Scientist: The target is a Type II toxin-antitoxin system RelE/ParE family toxin from the Terrabacteria group.

Target sequence: MERYRVELLPAAYLDLDEIFDYIMAENPHAANEILESIMQSLERLENYPHSGAPLLDRSLKKFSFRMVIIDPYIAFYRFIGNQVIVYRILHGARNYSRLLKDMIE

Starting nanobody, numbered sequentially along the chain: QWQLVESGGGLVQAGGSLRLSCTASGFTVSAFIMGWYRQTAGNEREWVAFILLSGSIHYADSVKGRFTISRDNAKNTVYLQMNSLKPEDTAVYYCATVGHDPETGPVPRFYWGQGTPVTVSS

Here is the predicted structure of the unmutated complex.
Amino acid sequence: MERYRVELLPAAYLDLDEIFDYIMAENPHAANEILESIMQSLERLENYPHSGAPLLDRSLKKFSFRMVIIDPYIAFYRFIGNQVIVYRILHGARNYSRLLKDMIE
Amino acid sequence: QWQLVESGGGLVQAGGSLRLSCTASGFTVSAFIMGWYRQTAGNEREWVAFILLSGSIHYADSVKGRFTISRDNAKNTVYLQMNSLKPEDTAVYYCATVGHDPETGPVPRFYWGQGTPVTVSS
Repeated sequence: MERYRVELLPAAYLDLDEIFDYIMAENPHAANEILESIMQSLERLENYPHSGAPLLDRSLKKFSFRMVIIDPYIAFYRFIGNQVIVYRILHGARNYSRLLKDMIE
Repeated sequence: QWQLVESGGGLVQAGGSLRLSCTASGFTVSAFIMGWYRQTAGNEREWVAFILLSGSIHYADSVKGRFTISRDNAKNTVYLQMNSLKPEDTAVYYCATVGHDPETGPVPRFYWGQGTPVTVSS
């Protein structure tokens, strides 16, 4: 079975920083668990790069974004150039369509 | 390849101080979450302090006011200044980060140093 590289863009690492900072201020005992859960969910994309749900937002549909849900967060990625590129990791209540358009434009 | 190397541990009397260093290679310490953990025999590693990309800092309640984490980007090093040490601070101290070194595998993961032992005698 082919194994694909999973890369996080700098913006996705900044998103992890923001998430960790928020959780540490609210519930420090959960912070490491949430970070581990996000990393484990992204690790599955190594073998199953198409397993994320397609993003069907009309303005972004042509860019083939996919989503991995790590409740309450969503990791947004594309499978391009034979690798998984994670663009953002955002809370599901955010206006992620605008944020993703700003990166792709 | 990504490496984290801790140093500065040793034996110290209660009330004393130690400064731990964690020097990184293969990546820039200001680009990732950097943390200190500690582990006593038979127990899980417990977090001690974190310094974030933003510069935000967090401490475990048990060390707050006594320990200070800092980052020297020029030396690519994170420090843990430990003051007013107590016997219950005795542990192996580990530096850690999360990121992706393509040479260690295709996915992001946690990276740990080898640990530096600290013994605080009463």

Colleague: The structures and binding outcomes here are computational predictions, not assay results.

Scientist: Would the binder change T104→R give stronger or weaker binding?

Colleague: Neither; predicted binding is comparable, so the starting design remains the parent. Neither threonine nor arginine at this CDR3 position keeps steady contact with the target, so the added charge apparently finds no partner.

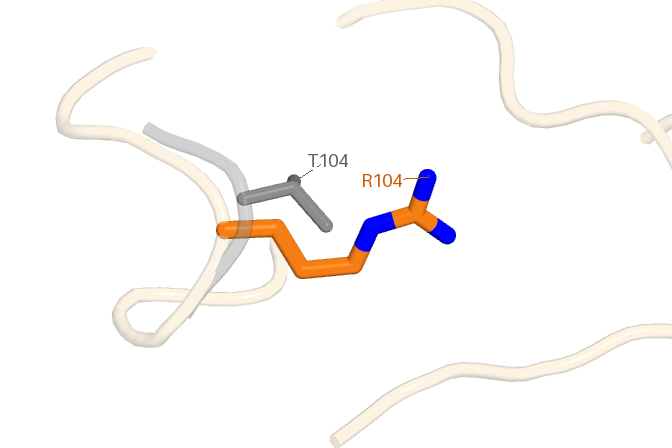
T104→R, with the old side chain gray and the new one orange; target residues, blue in close-ups, are too distant to appear. Throughout, dashed lines are the polar contacts of just the one model drawn; the discussion ignores those that don't recur across predictions.

Scientist: Does binding get worse or better with F50→L and L53→S?

Colleague: Far worse, the prediction says. In the parent's CDR2, F50 rests against target F20 and M24, and L53 against target L14 and D17. The variant cannot be placed reliably on the target. Both changes remove nonpolar surface, which may be the cause, but their effects can't be separated.

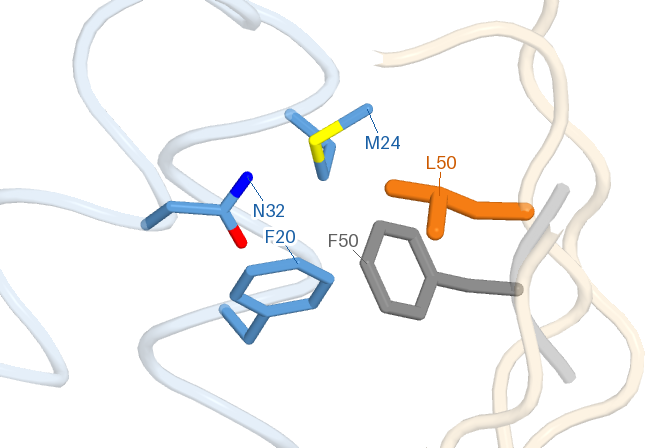
F50→L, with target F20, M24 and N32.

Scientist: I only have budget for variants that improve binding. Does H58→L with P108→I qualify?

Colleague: It doesn't; predicted binding drops sharply, leaving no trustworthy bound arrangement. The parent's H58, in CDR2, hydrogen-bonds to target D21 and touches M24, while its P108, in CDR3, meets target V6 and M39. Leucine cannot make that hydrogen bond, and replacing proline may loosen the loop; either could matter.

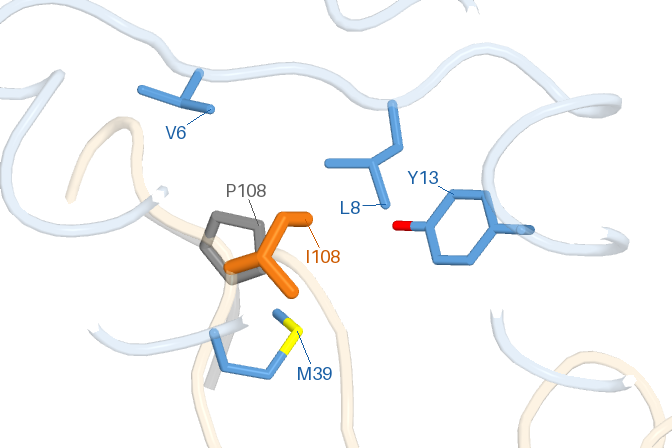
P108→I, with target V6, L8, Y13 and M39.

Scientist: What is the expected outcome of L53→K with F110→I, relative to the parent?

Colleague: Likely much impaired, with no dependable binding position. Lysine puts a charge where L53 meets target L14 and D17, and isoleucine removes the CDR3 ring lying against target L35 and E36. Disturbed packing at either site could explain it, even with an acidic residue near the lysine.

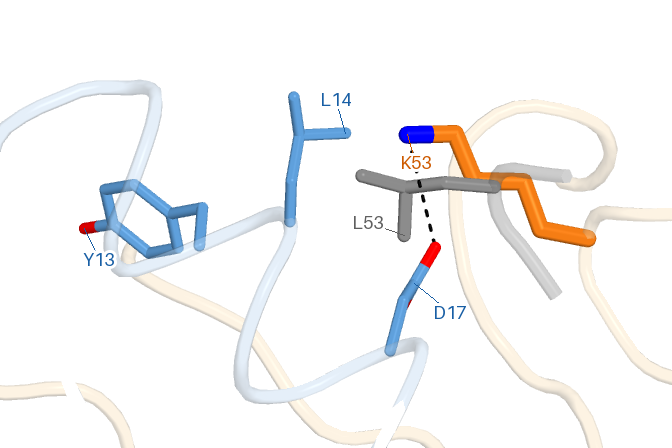
L53→K, with target Y13, L14 and D17.

Scientist: For E103→S with P106→G, which way does binding move?

Colleague: Upward: predicted binding improves, and this becomes the parent. In CDR3, position 103 has no lasting contact before or after. G106 gives up proline's packing against target R5 and E46, keeps the backbone hydrogen bond with V6, and adds one to Y13. Binder P108 also gains target L8 and Y13, although binder H100 loses R5 and V6. Glycine's flexibility may let the loop resettle, but neither change is tested alone.

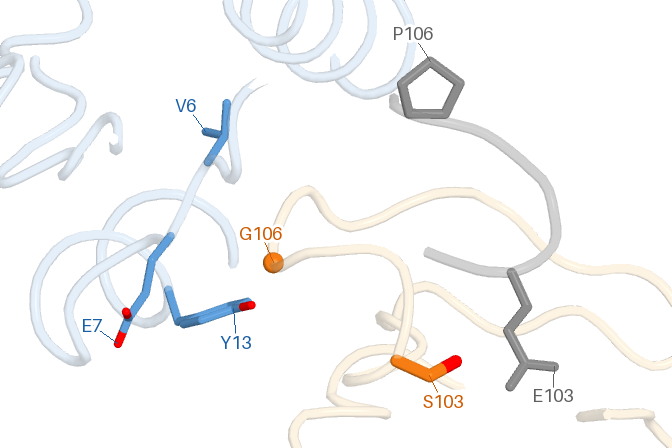
P106→G and E103→S, with the old binder overlaid on the new pose, near target V6, E7 and Y13.

Scientist: Is V98→F likely to make the binder stickier?

Colleague: Yes, it is predicted to be stickier, and it carries forward. Valine at this CDR3 position touches target L35 and M39; phenylalanine keeps both and reaches L16. The larger side chain probably fills this hydrophobic patch better. Binder F110 also gains contact with target F20, while binder G106 loses its hydrogen bonds.

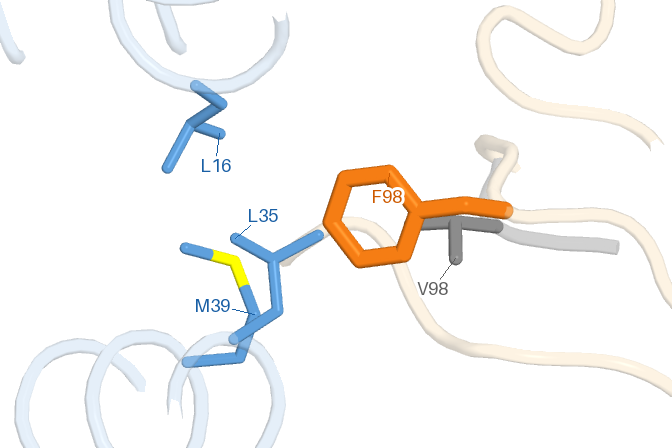
V98→F, with target L16, L35 and M39.

Scientist: With F32→Y and R109→K, would you call the binder stronger or weaker?

Colleague: Weaker, as modelled. In CDR1, F32 sits against target Y13, which tyrosine only grazes. In CDR3, R109 touches target M39 and forms a salt bridge with E43; lysine holds neither, perhaps because its reach is shorter. Binder F110 loses contacts too, and the cost can't be assigned to one change.

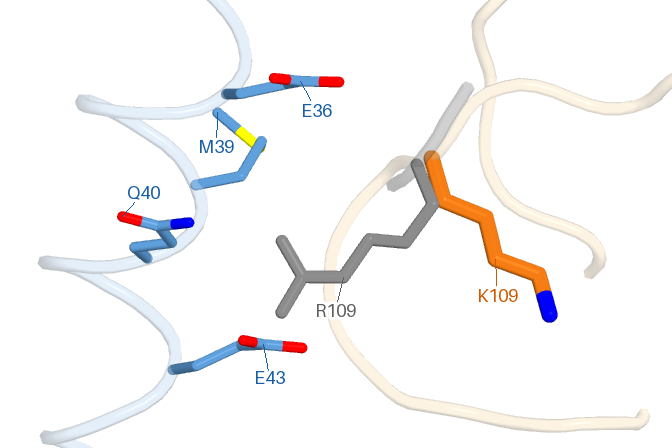
R109→K, with target E36, M39, Q40 and E43.

Scientist: Is binding worse or better with F32→N and F110→L?

Colleague: Worse, by the prediction. Asparagine at binder position 32 loses hold of target Y13. F110 lies against target F20, N32, L35 and E36, whereas leucine merely brushes E36. Losing two broad rings plausibly outweighs the contacts gained elsewhere in CDR3.

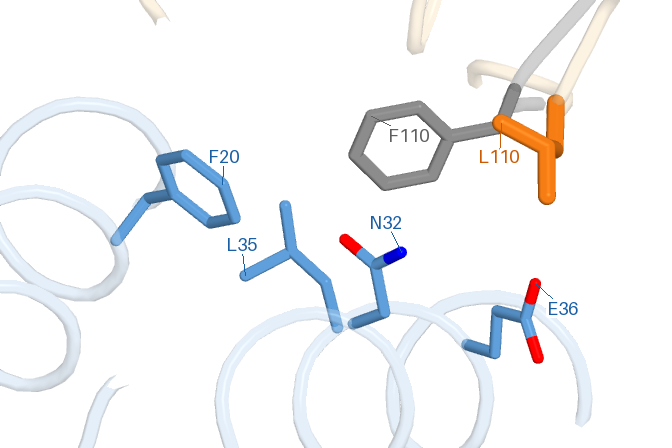
F110→L, with target F20, N32, L35 and E36.

Scientist: Does F98→V with F110→Y earn a place in my budget?

Colleague: It doesn't; computed binding falls a long way. Valine keeps target M39 but loses L16 and L35. Y110 hydrogen-bonds to target N32 and touches E36 and M39, but leaves F20 and L35. Undoing V98→F probably contributes; tyrosine's share is unclear.

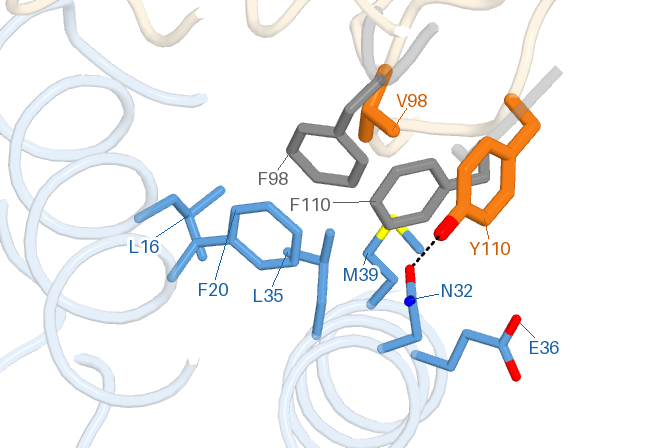
F110→Y and F98→V, with target L16, F20, N32, L35, E36 and M39.

Scientist: Give me the expected outcome of L53→I with F110→W against the parent.

Colleague: Likely improved, and both changes carry forward. In the parent, L53 contacts only target D17; isoleucine keeps that backbone hydrogen bond and packing, and adds Y13 and L14. Tryptophan gives up target L35 and E36 but stays against F20 and N32, hydrogen-bonding to the latter. Its ring combines a nonpolar face with an NH donor, which may suit that mixed surface, though the gain belongs to the pair.

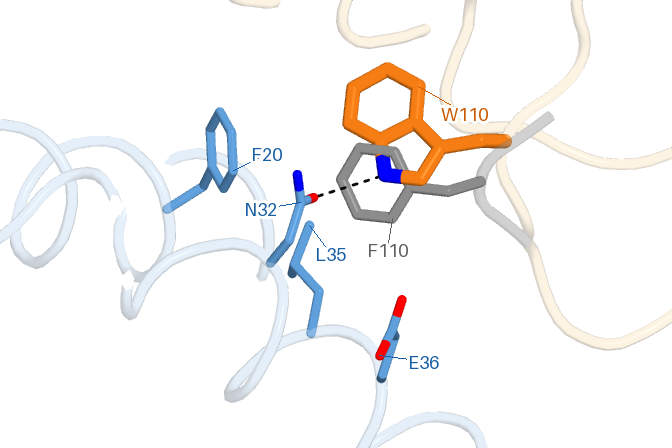
F110→W, with target F20, N32, L35 and E36.

Scientist: In which direction do L52→Y and W110→S take binding?

Colleague: Steeply downward in the prediction, with no convincing complex. The parent's L52, in CDR2, fits among target D17, F20 and D21, where tyrosine may be too bulky. Serine removes the ring covering target F20 and N32. Both changes could therefore disturb the packing around F20.

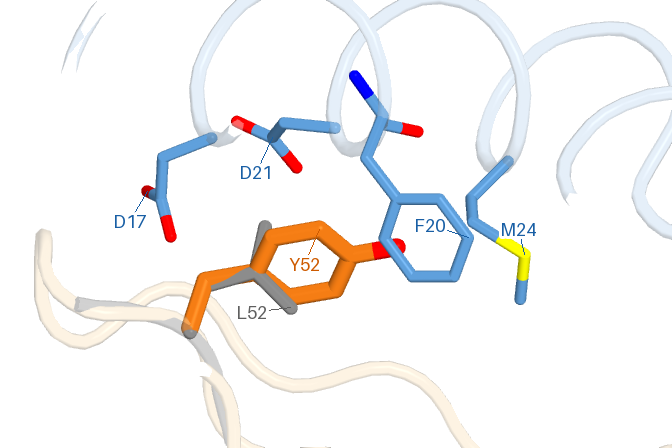
L52→Y, with the variant overlaid on the parent's pose, near target D17, F20, D21 and M24.

Scientist: Would I53→V make the binder stickier?

Colleague: No, it is expected to be less sticky. Valine retains the packing and backbone hydrogen bond with target D17 but loses Y13 and L14. Both side chains branch alike, so isoleucine's extra carbon probably supplies the reach.

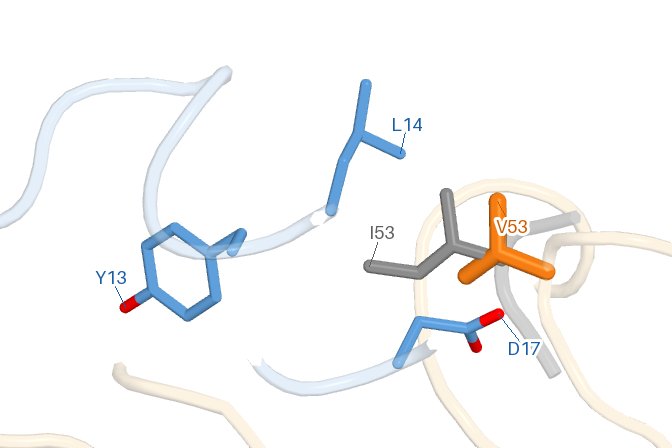
I53→V, with target Y13, L14 and D17.

Scientist: Would H58→Y give a stronger or weaker binder?

Colleague: Neither; it is modelled as comparable, so H58 stays. Like histidine, tyrosine hydrogen-bonds to target D21 and touches M24. It adds a bond to D21's backbone, but binder H100 loses target Y13 as CDR3 contacts shift, so gains and losses may cancel.

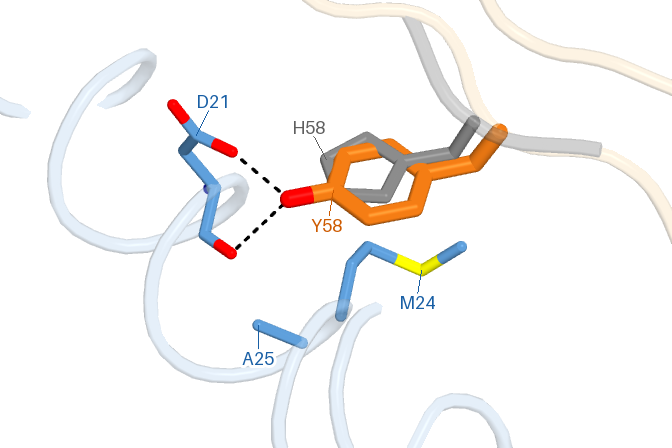
H58→Y, with target D21, M24 and A25.

Scientist: Do G99→F and G105→M make binding worse or better?

Colleague: Most likely neither, on the prediction, and the parent stands. In CDR3, position 99 only skims target Y13 either way. G105 hardly reaches target R5, whereas methionine lies along R3, Y4 and R5 and makes a backbone hydrogen bond with V6. Binder H100 again loses target Y13, possibly offsetting that.

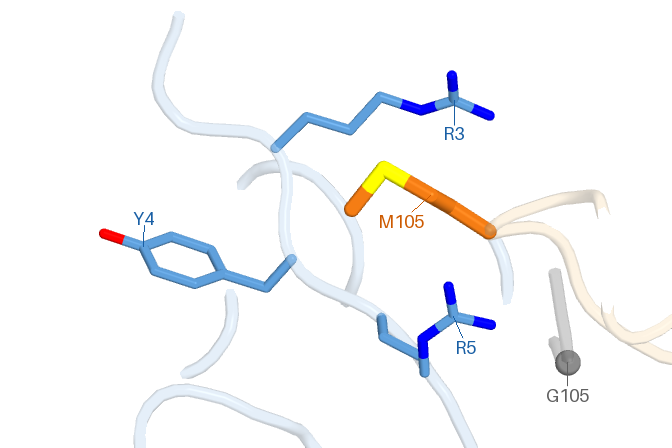
G105→M, with the old binder overlaid on the new pose, near target R3, Y4 and R5.

Scientist: Does F50→W qualify for my budget?

Colleague: It doesn't; predicted binding goes down. Both rings touch target F20 and M24, but the binder's framework Y37 loses its hydrogen bond to target N32, and binder H100 loses Y13. The bigger ring may displace its neighbours without gaining a partner.

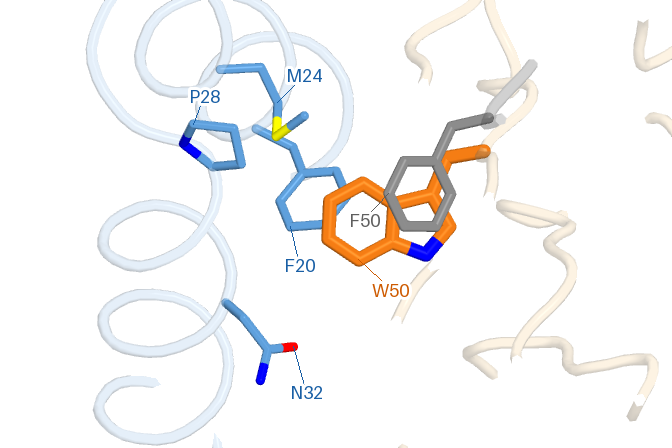
F50→W, with target F20, M24, P28 and N32.

Scientist: What is expected of F32→L relative to the parent?

Colleague: Likely comparable, so F32 stays. Leucine also rests against target Y13, suggesting that a nonpolar side chain can serve here without a ring. Binder T104 and W110 lose some contact with target R5 and N32, respectively, at no evident cost.

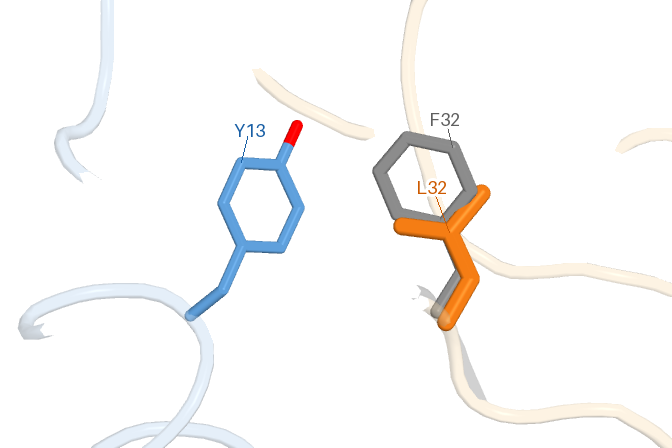
F32→L, with target Y13.

Scientist: Which design is best overall?

Colleague: The one carrying L53→I, V98→F, E103→S, P106→G and F110→W. It is predicted to bind far better than the start, with a confidently modelled interface.

Its sequence: QWQLVESGGGLVQAGGSLRLSCTASGFTVSAFIMGWYRQTAGNEREWVAFILISGSIHYADSVKGRFTISRDNAKNTVYLQMNSLKPEDTAVYYCATFGHDPSTGGVPRWYWGQGTPVTVSS

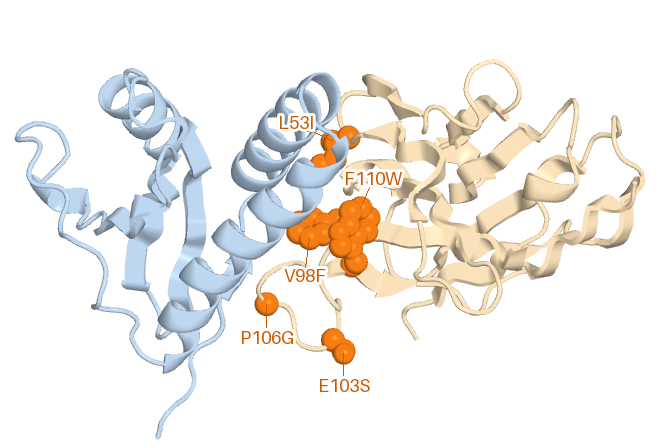
The final complex, with the target pale blue, the binder pale orange and side chains differing from the start as orange spheres.

Scientist: What does this target want from a binder?

Colleague: The predictions favor well-fitted nonpolar side chains against its helices. On the binder, that means phenylalanine at 98 for target L35 and M39, isoleucine at 53 for target Y13 and L14, and phenylalanine or leucine at 32 for Y13. Binder I33, F50, L52 and W110 surround target F20, while W47 covers target M24 and P28.

Hydrogen bonds border that packing: binder S54 to target D17, binder S56 and H58 to target D21, and binder Y37 and W110 to target N32. Tyrosine also serves at 58. In CDR3, G106 pairs with the backbone of target V6, while V107 and P108 meet target M39.

The predictions argue against shortening binder I53 or enlarging F50. Less certainly, since these come from paired changes, they disfavor a non-aromatic residue at 110, a polar one at 53, and replacing L52 or P108. Extra contacts offer little when they cost existing ones.